Interviewer: Which surface of the target, a Pseudomonas phage tail assembly chaperone, does this 79-residue minibinder cover?

The target sequence is: MNSFARAQARWDNMQPDDDSGHEEAARVWIENTAENLMRGCDLVIRRRFSSPIVVEYSAYLNAVQLHLNQRQIDGEDNEDFFAQLVIAAITGGPVKTFGEALLGEGETSMGKLFDIAVALVEPHAEAGLQAEAEDAEL

The starting binder is: SSYEFEELKKRFKKEIDELLEELKSGEDKEEVREKLAEVFAKYLKRFAEIIKDDPELWDRFLKFLIEILVEIYRVWRNN

Here is the predicted structure of the unmutated complex.
């Protein structure tokens, strides 16, 4: 086996997948955009030749309210410490216990608050990345 | 009442901010977590009583609580 054949196989196997770079960019965009939405920033995506896409902070608050309403109907979810905290406050339940659970270390301490924001912005990741690419060209 | 709601916000925010400063100064995270949860227990039931059946105050409370939780999380990640 000659070195040319080995070099060809190495190049094919080591060449990065363009989809993996795009998937990483989308994931970063989603995470940053979800955090900004939670902080009270409207999402506005402006692209050439397209109507703006808007996700208002009020839509996030409404989604959180709908989530809380659903939790009261379906009952407790042991992994939804935010909903448990709010429901405990309303019903006279163990606020301290759920507060400690919600404030636990790691990314899961935000729980459903982050998941709800992600669900609102994730469908727009392609448009968001396109808008960033268009702005970089100017 | 709106006066009672705004006064409660100020007191709650003050206690949270004091604990976040303790965290930034190097206090034990587990101790601060317990103290933050005690502040939640001290205040959140009172908020619920003030805001019951008032959709405008409910919206303001929810926004305020989310902002507080996001601030706590951000400080937590950086310390």

Designer: A mostly helical face. The binder's second and third helices lie across hydrophobic target residues, including F82, L85, L102 and L103, bordered by the charged R39, K96 and E100. All structures and outcomes here are model predictions, so experiments might show something different.

Interviewer: Binder D59, in the third helix, grazes target Q65. Could D59H give a tighter hold?

Designer: Yes, the predicted hold is tighter, and this mutant becomes the current lead. H59 has no consistent partner, though binder L65 now meets target F82. The contacts don't clearly explain the gain.

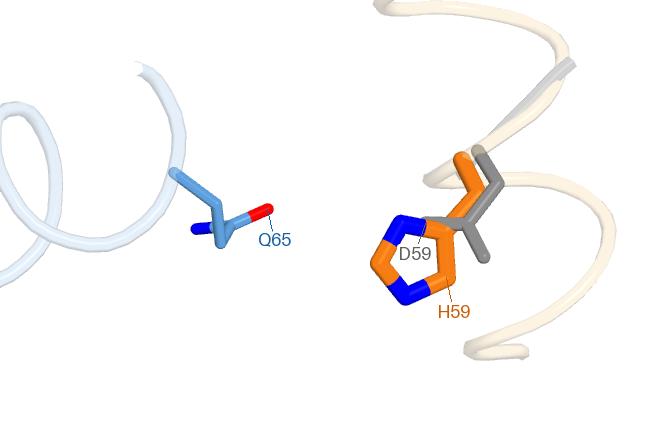
D59H near target Q65, with the old side chain gray, the new one orange and target residues blue. In every panel, a dashed line is a polar contact in that particular model; the text counts only contacts that most of the models share.

Interviewer: Binder L69, in the same helix, rests against target F82, L102 and M110. Is L69M tighter or looser than the current lead?

Designer: Looser, in the prediction, so leucine stays. Methionine reaches the same residues, but its flexible, unbranched chain may fill the space less snugly.

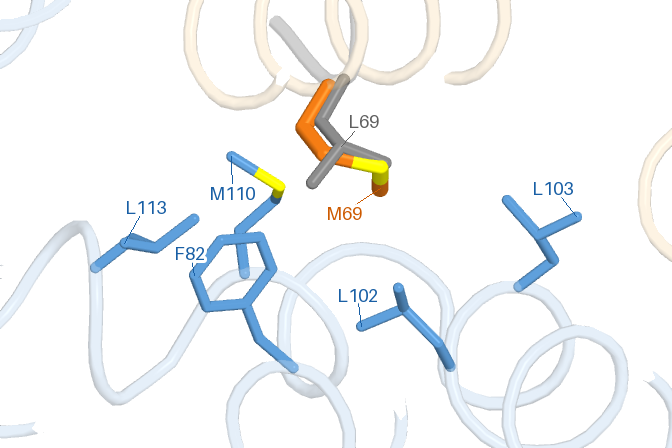
L69M with target F82, L102, L103, M110 and L113.

Interviewer: In the binder's second helix, A37 touches target K96, G99 and E100, while F40 touches L85, G99 and L103. Would A37W/F40S be an upgrade?

Designer: More of a wash, as modelled, and it isn't kept. S40 loses the phenylalanine's contacts, while W37 extends to target V95 and L103. One large ring may compensate for losing another.

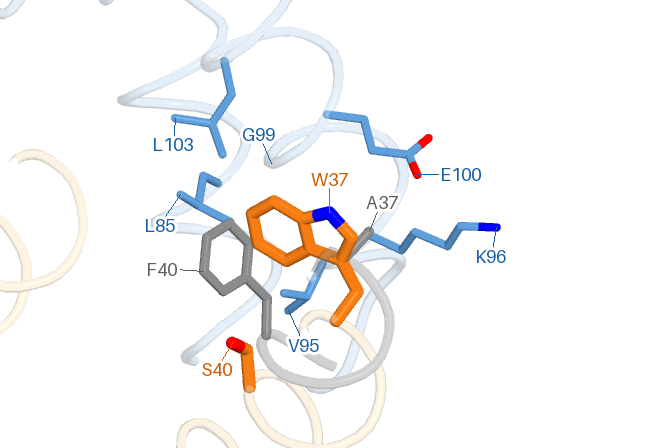
A37W/F40S with target L85, V95, K96, G99, E100 and L103.

Interviewer: S1, at the binder's tip, has no lasting target contact. Is binding impaired by S1G?

Designer: No, predicted binding is preserved. Glycine also stays clear of the target, which probably explains it. The lead is unchanged.

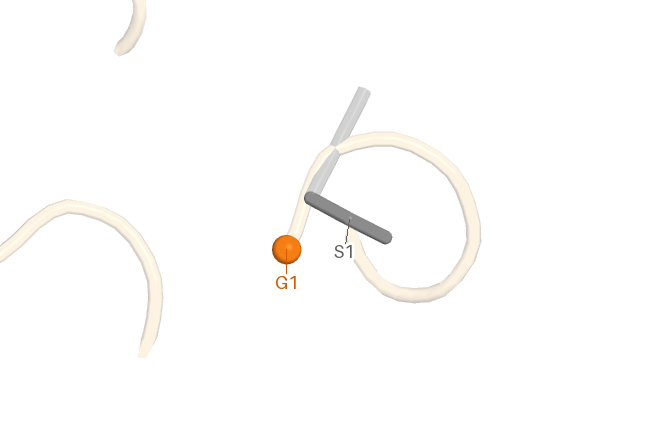
S1G, with no target residue close enough to draw.

Interviewer: Binder R33 hydrogen-bonds to the backbone of target E100 and touches L103 and G104. Binder W58 hydrogen-bonds to target Q65 and lies against V86 and I90. Could R33Y/W58M tighten the hold?

Designer: No, the predicted hold is far looser, and the mutant is dropped. It has no reliable placement on the target. Losing arginine's reach or tryptophan's broad ring could be responsible, but the two can't be separated.

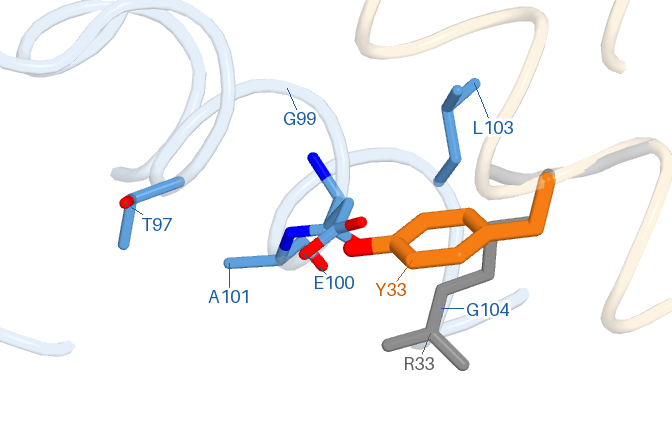
R33Y overlaid on the earlier design's pose, near target E100, L103 and G104.

Interviewer: Binder L36 touches target L103, while binder E38 and R77 form salt bridges with target K96 and E35, respectively. Is L36I/E38D/R77E tighter or looser?

Designer: Neither; computed affinity roughly matches the lead, which stays. I36 and D38 retain their partners, as suits conservative edits. E77 loses its bridge, suggesting that this pairing is dispensable.

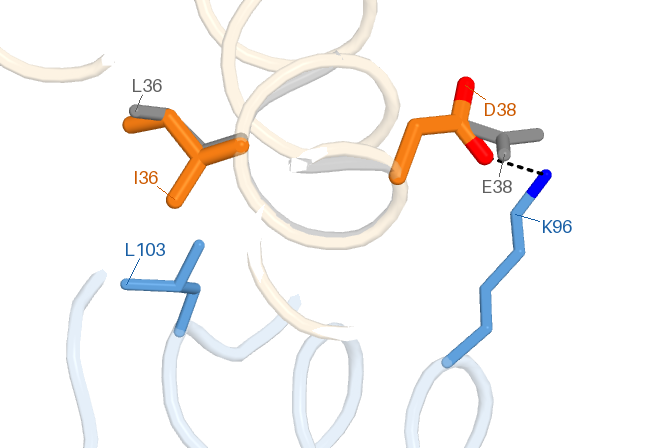
E38D and L36I with target K96 and L103.

Interviewer: Suppose we swap in A37V/L69T, replacing the alanine against target K96, G99 and E100 and the leucine against F82, L102 and M110. An upgrade?

Designer: No, a large predicted downgrade, so it's discarded. V37 loses target G99, T69 loses L102, and binder E34 loses its salt bridge to K96. Threonine is short and polar for a hydrophobic site, and both new residues branch near the backbone, which helices disfavor. Either could contribute.

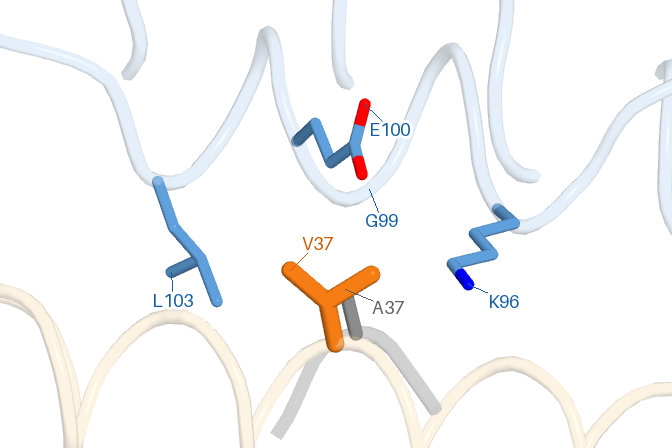
A37V with target K96, G99, E100 and L103.

Interviewer: Binder A41 sits against target V95 and K96, one helical turn from A37 and its contacts with K96, G99 and E100. Is binding impaired by A37Y/A41F?

Designer: Yes, severely in the prediction, and both alanines stay. No dependable bound arrangement emerges. Two added rings may crowd the helices apart, though the tolerated A37W/F40S shows that bulk at 37 can sometimes fit.

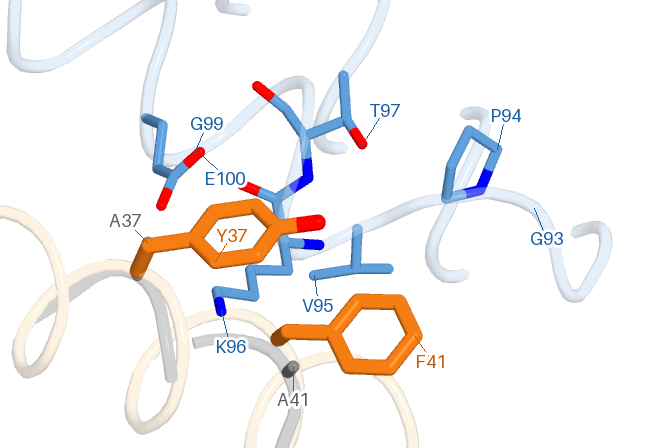
A37Y/A41F overlaid on the earlier design's pose, near target V95, K96, G99 and E100.

Interviewer: Binder E34 pairs with target K96 but sits near the like-charged E100. Binder K45 touches target G92 and V95 and hydrogen-bonds to the G93 backbone. Could E34A/K45Y tighten the hold?

Designer: No, the modelled hold stays similar, so neither is kept. A34 gives up both an attraction and a repulsion, which may cancel. Y45 adds contact with target A89 and a hydrogen bond to the V95 backbone, without evident net benefit.

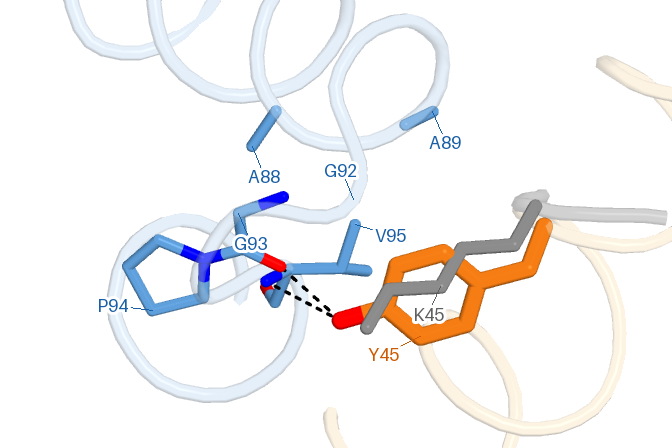
K45Y with target A89, G92, G93 and V95.

Interviewer: Binder I50 and E67 have no regular target partners, while R74, in the third helix, lies against target R39, positive beside positive. Is I50V/E67Q/R74D tighter or looser?

Designer: Tighter, by prediction, and all three edits enter the current lead. D74 forms a salt bridge with R39, Q67 brushes target Y57, and V50 stays off the interface. Turning repulsion into attraction is a plausible reason, but no mutant isolates it.

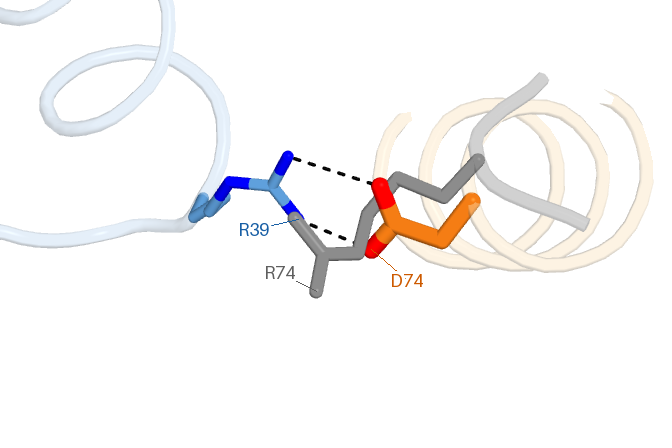
R74D with target R39.

Interviewer: Binder Y73, also in the third helix, touches target E107 and M110. Would Y73F be an upgrade?

Designer: More of a wash in the model, so the lead stands. F73 keeps M110 and trades E107 for target L103. The hydroxyl appears to contribute little.

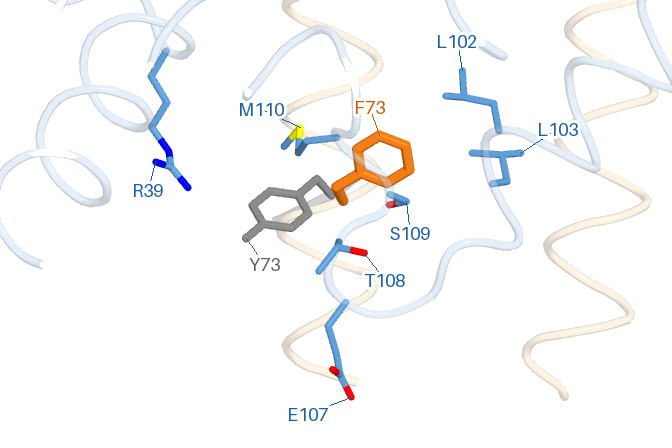
Y73F with target L102, L103, E107 and M110.

Interviewer: Take binder A37, against target K96, G99 and E100, and L69, against F82, L102 and M110. Is binding impaired by A37S/L69F?

Designer: Yes, predicted binding is impaired, and the mutant is set aside. S37 hydrogen-bonds to the E100 backbone but loses its other partners. F69 trades M110 for target L85, while binder F40 loses L85. The ring may displace neighboring side chains, though serine could share the blame.

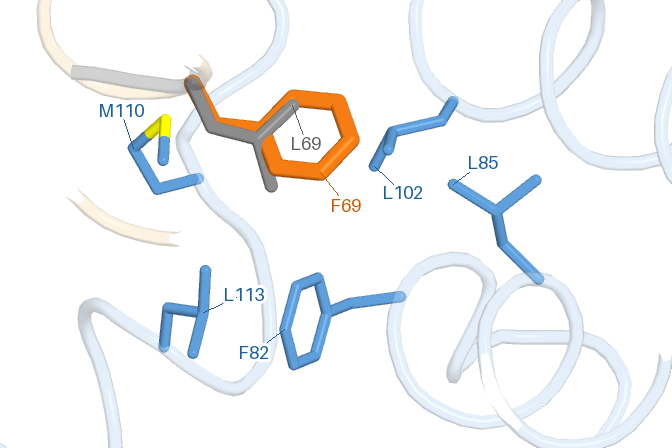
L69F with target F82, L85, L102, M110 and L113.

Interviewer: Binder L44, in the second helix, nestles against target L85 and V95, while W76 has no persistent target contact. Could L44Q/W76D tighten the hold?

Designer: No, the computed hold is much looser, so neither is adopted. The binder's position becomes uncertain. Burying a polar amide among hydrocarbons is probably costly, but W76D might also unsettle the binder's own helix.

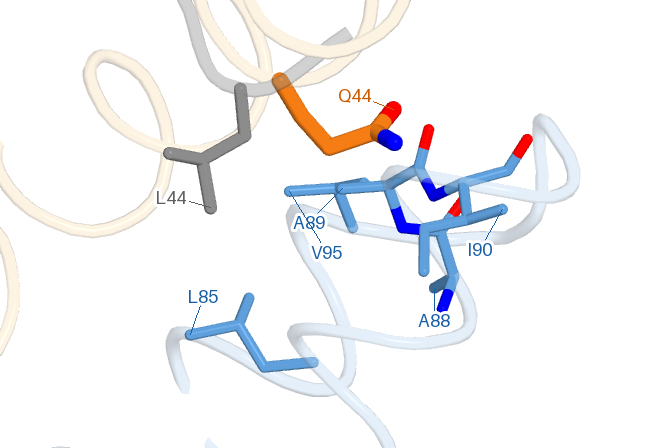
L44Q overlaid on the earlier design's pose, near target L85, A89 and V95.

Interviewer: Binder V70, in the third helix, touches target M38. Is V70L tighter or looser than the current lead?

Designer: Neither; expected affinity is about equal, and the lead stays. The longer leucine also reaches target R39 and M110, but binder L62, I66 and Y73 lose contact with target V64, Y60 and M110, respectively. Gains and losses may balance.

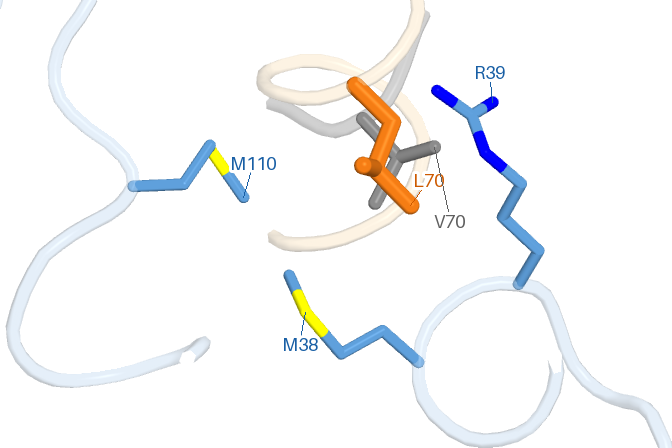
V70L with target M38, R39 and M110.

Interviewer: Binder A41 touches target V95 and K96, and binder R77 pairs with target E35 while sitting near the positive R39. Would A41E/R77E be an upgrade?

Designer: No, a predicted wash, and it isn't carried forward. E41 keeps both neighbors and hydrogen-bonds to the K96 backbone, so a flexible side chain apparently fits there. E77 sheds both attraction and repulsion.

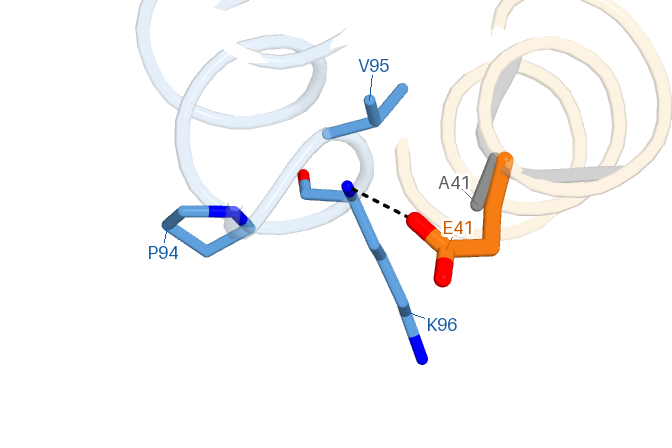
A41E with target P94, V95 and K96.

Interviewer: Binder V70 touches target M38, and Y73 touches E107 and M110. Is binding impaired by V70L/Y73F together?

Designer: Not at all; predicted binding is enhanced, and this becomes the current lead. L70 reaches target M38, R39 and M110, while F73 spreads across L102, L103, G106, E107 and M110. Binder L62 and I66 also gain target F82. Neither edit helps alone, so these neighbors seem to cooperate, perhaps letting the helix settle more closely.

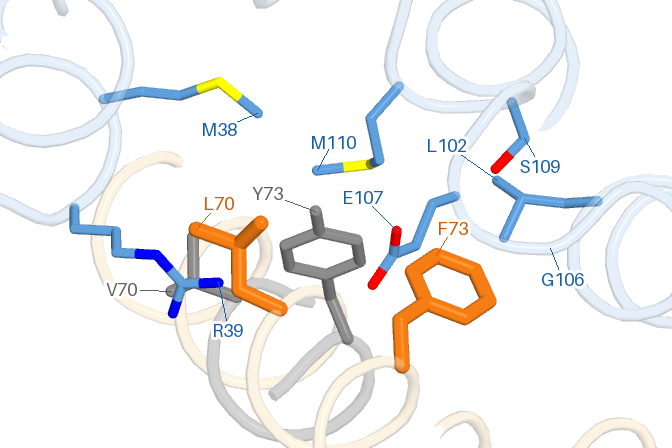
Y73F and V70L with target M38, R39, L102, G106, E107 and M110.

Interviewer: Which design comes out best overall?

Designer: That one, carrying I50V/D59H/E67Q/V70L/Y73F/R74D. It is predicted to bind far better than the start, with a confidently modelled interface.

Its sequence is: SSYEFEELKKRFKKEIDELLEELKSGEDKEEVREKLAEVFAKYLKRFAEVIKDDPELWHRFLKFLIQILLEIFDVWRNN

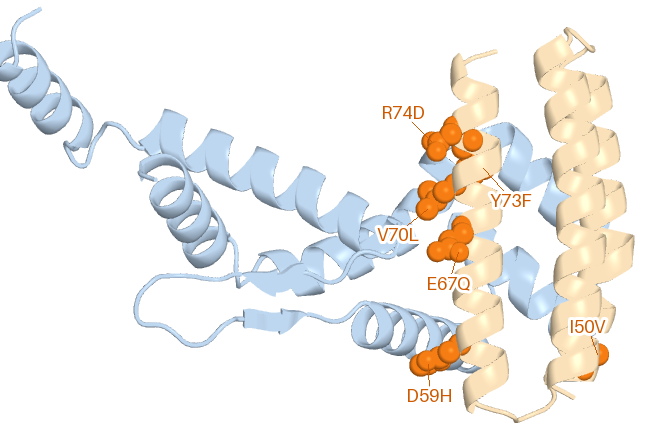
The final complex, with the target pale blue, the binder pale orange and side chains that differ from the start as orange spheres.

Interviewer: So what does this target want from a binder?

Designer: The predictions favor hydrophobic side chains along both contacting helices. Binder F40 and L44 cover target L85, while L62, L65, I66 and L69 gather around target F82. Leucine at 69 beats methionine, and mutants containing threonine or phenylalanine there also fare worse. Leucine at 70 and phenylalanine at 73 are favored together, around target M110.

At the edges, the predictions favor histidine at binder 59, which ends up against target L61 and N62, and probably an acid at 74, facing target R39. The salt bridges from binder 34 and 77 look dispensable.

Binder R33, L44 and W58 are safest retained, although the evidence comes from paired edits. Alanine suits 37 and 41, with some room for alternatives. Avoid rings at both of those positions together, and be wary of polar side chains at 44 or 69.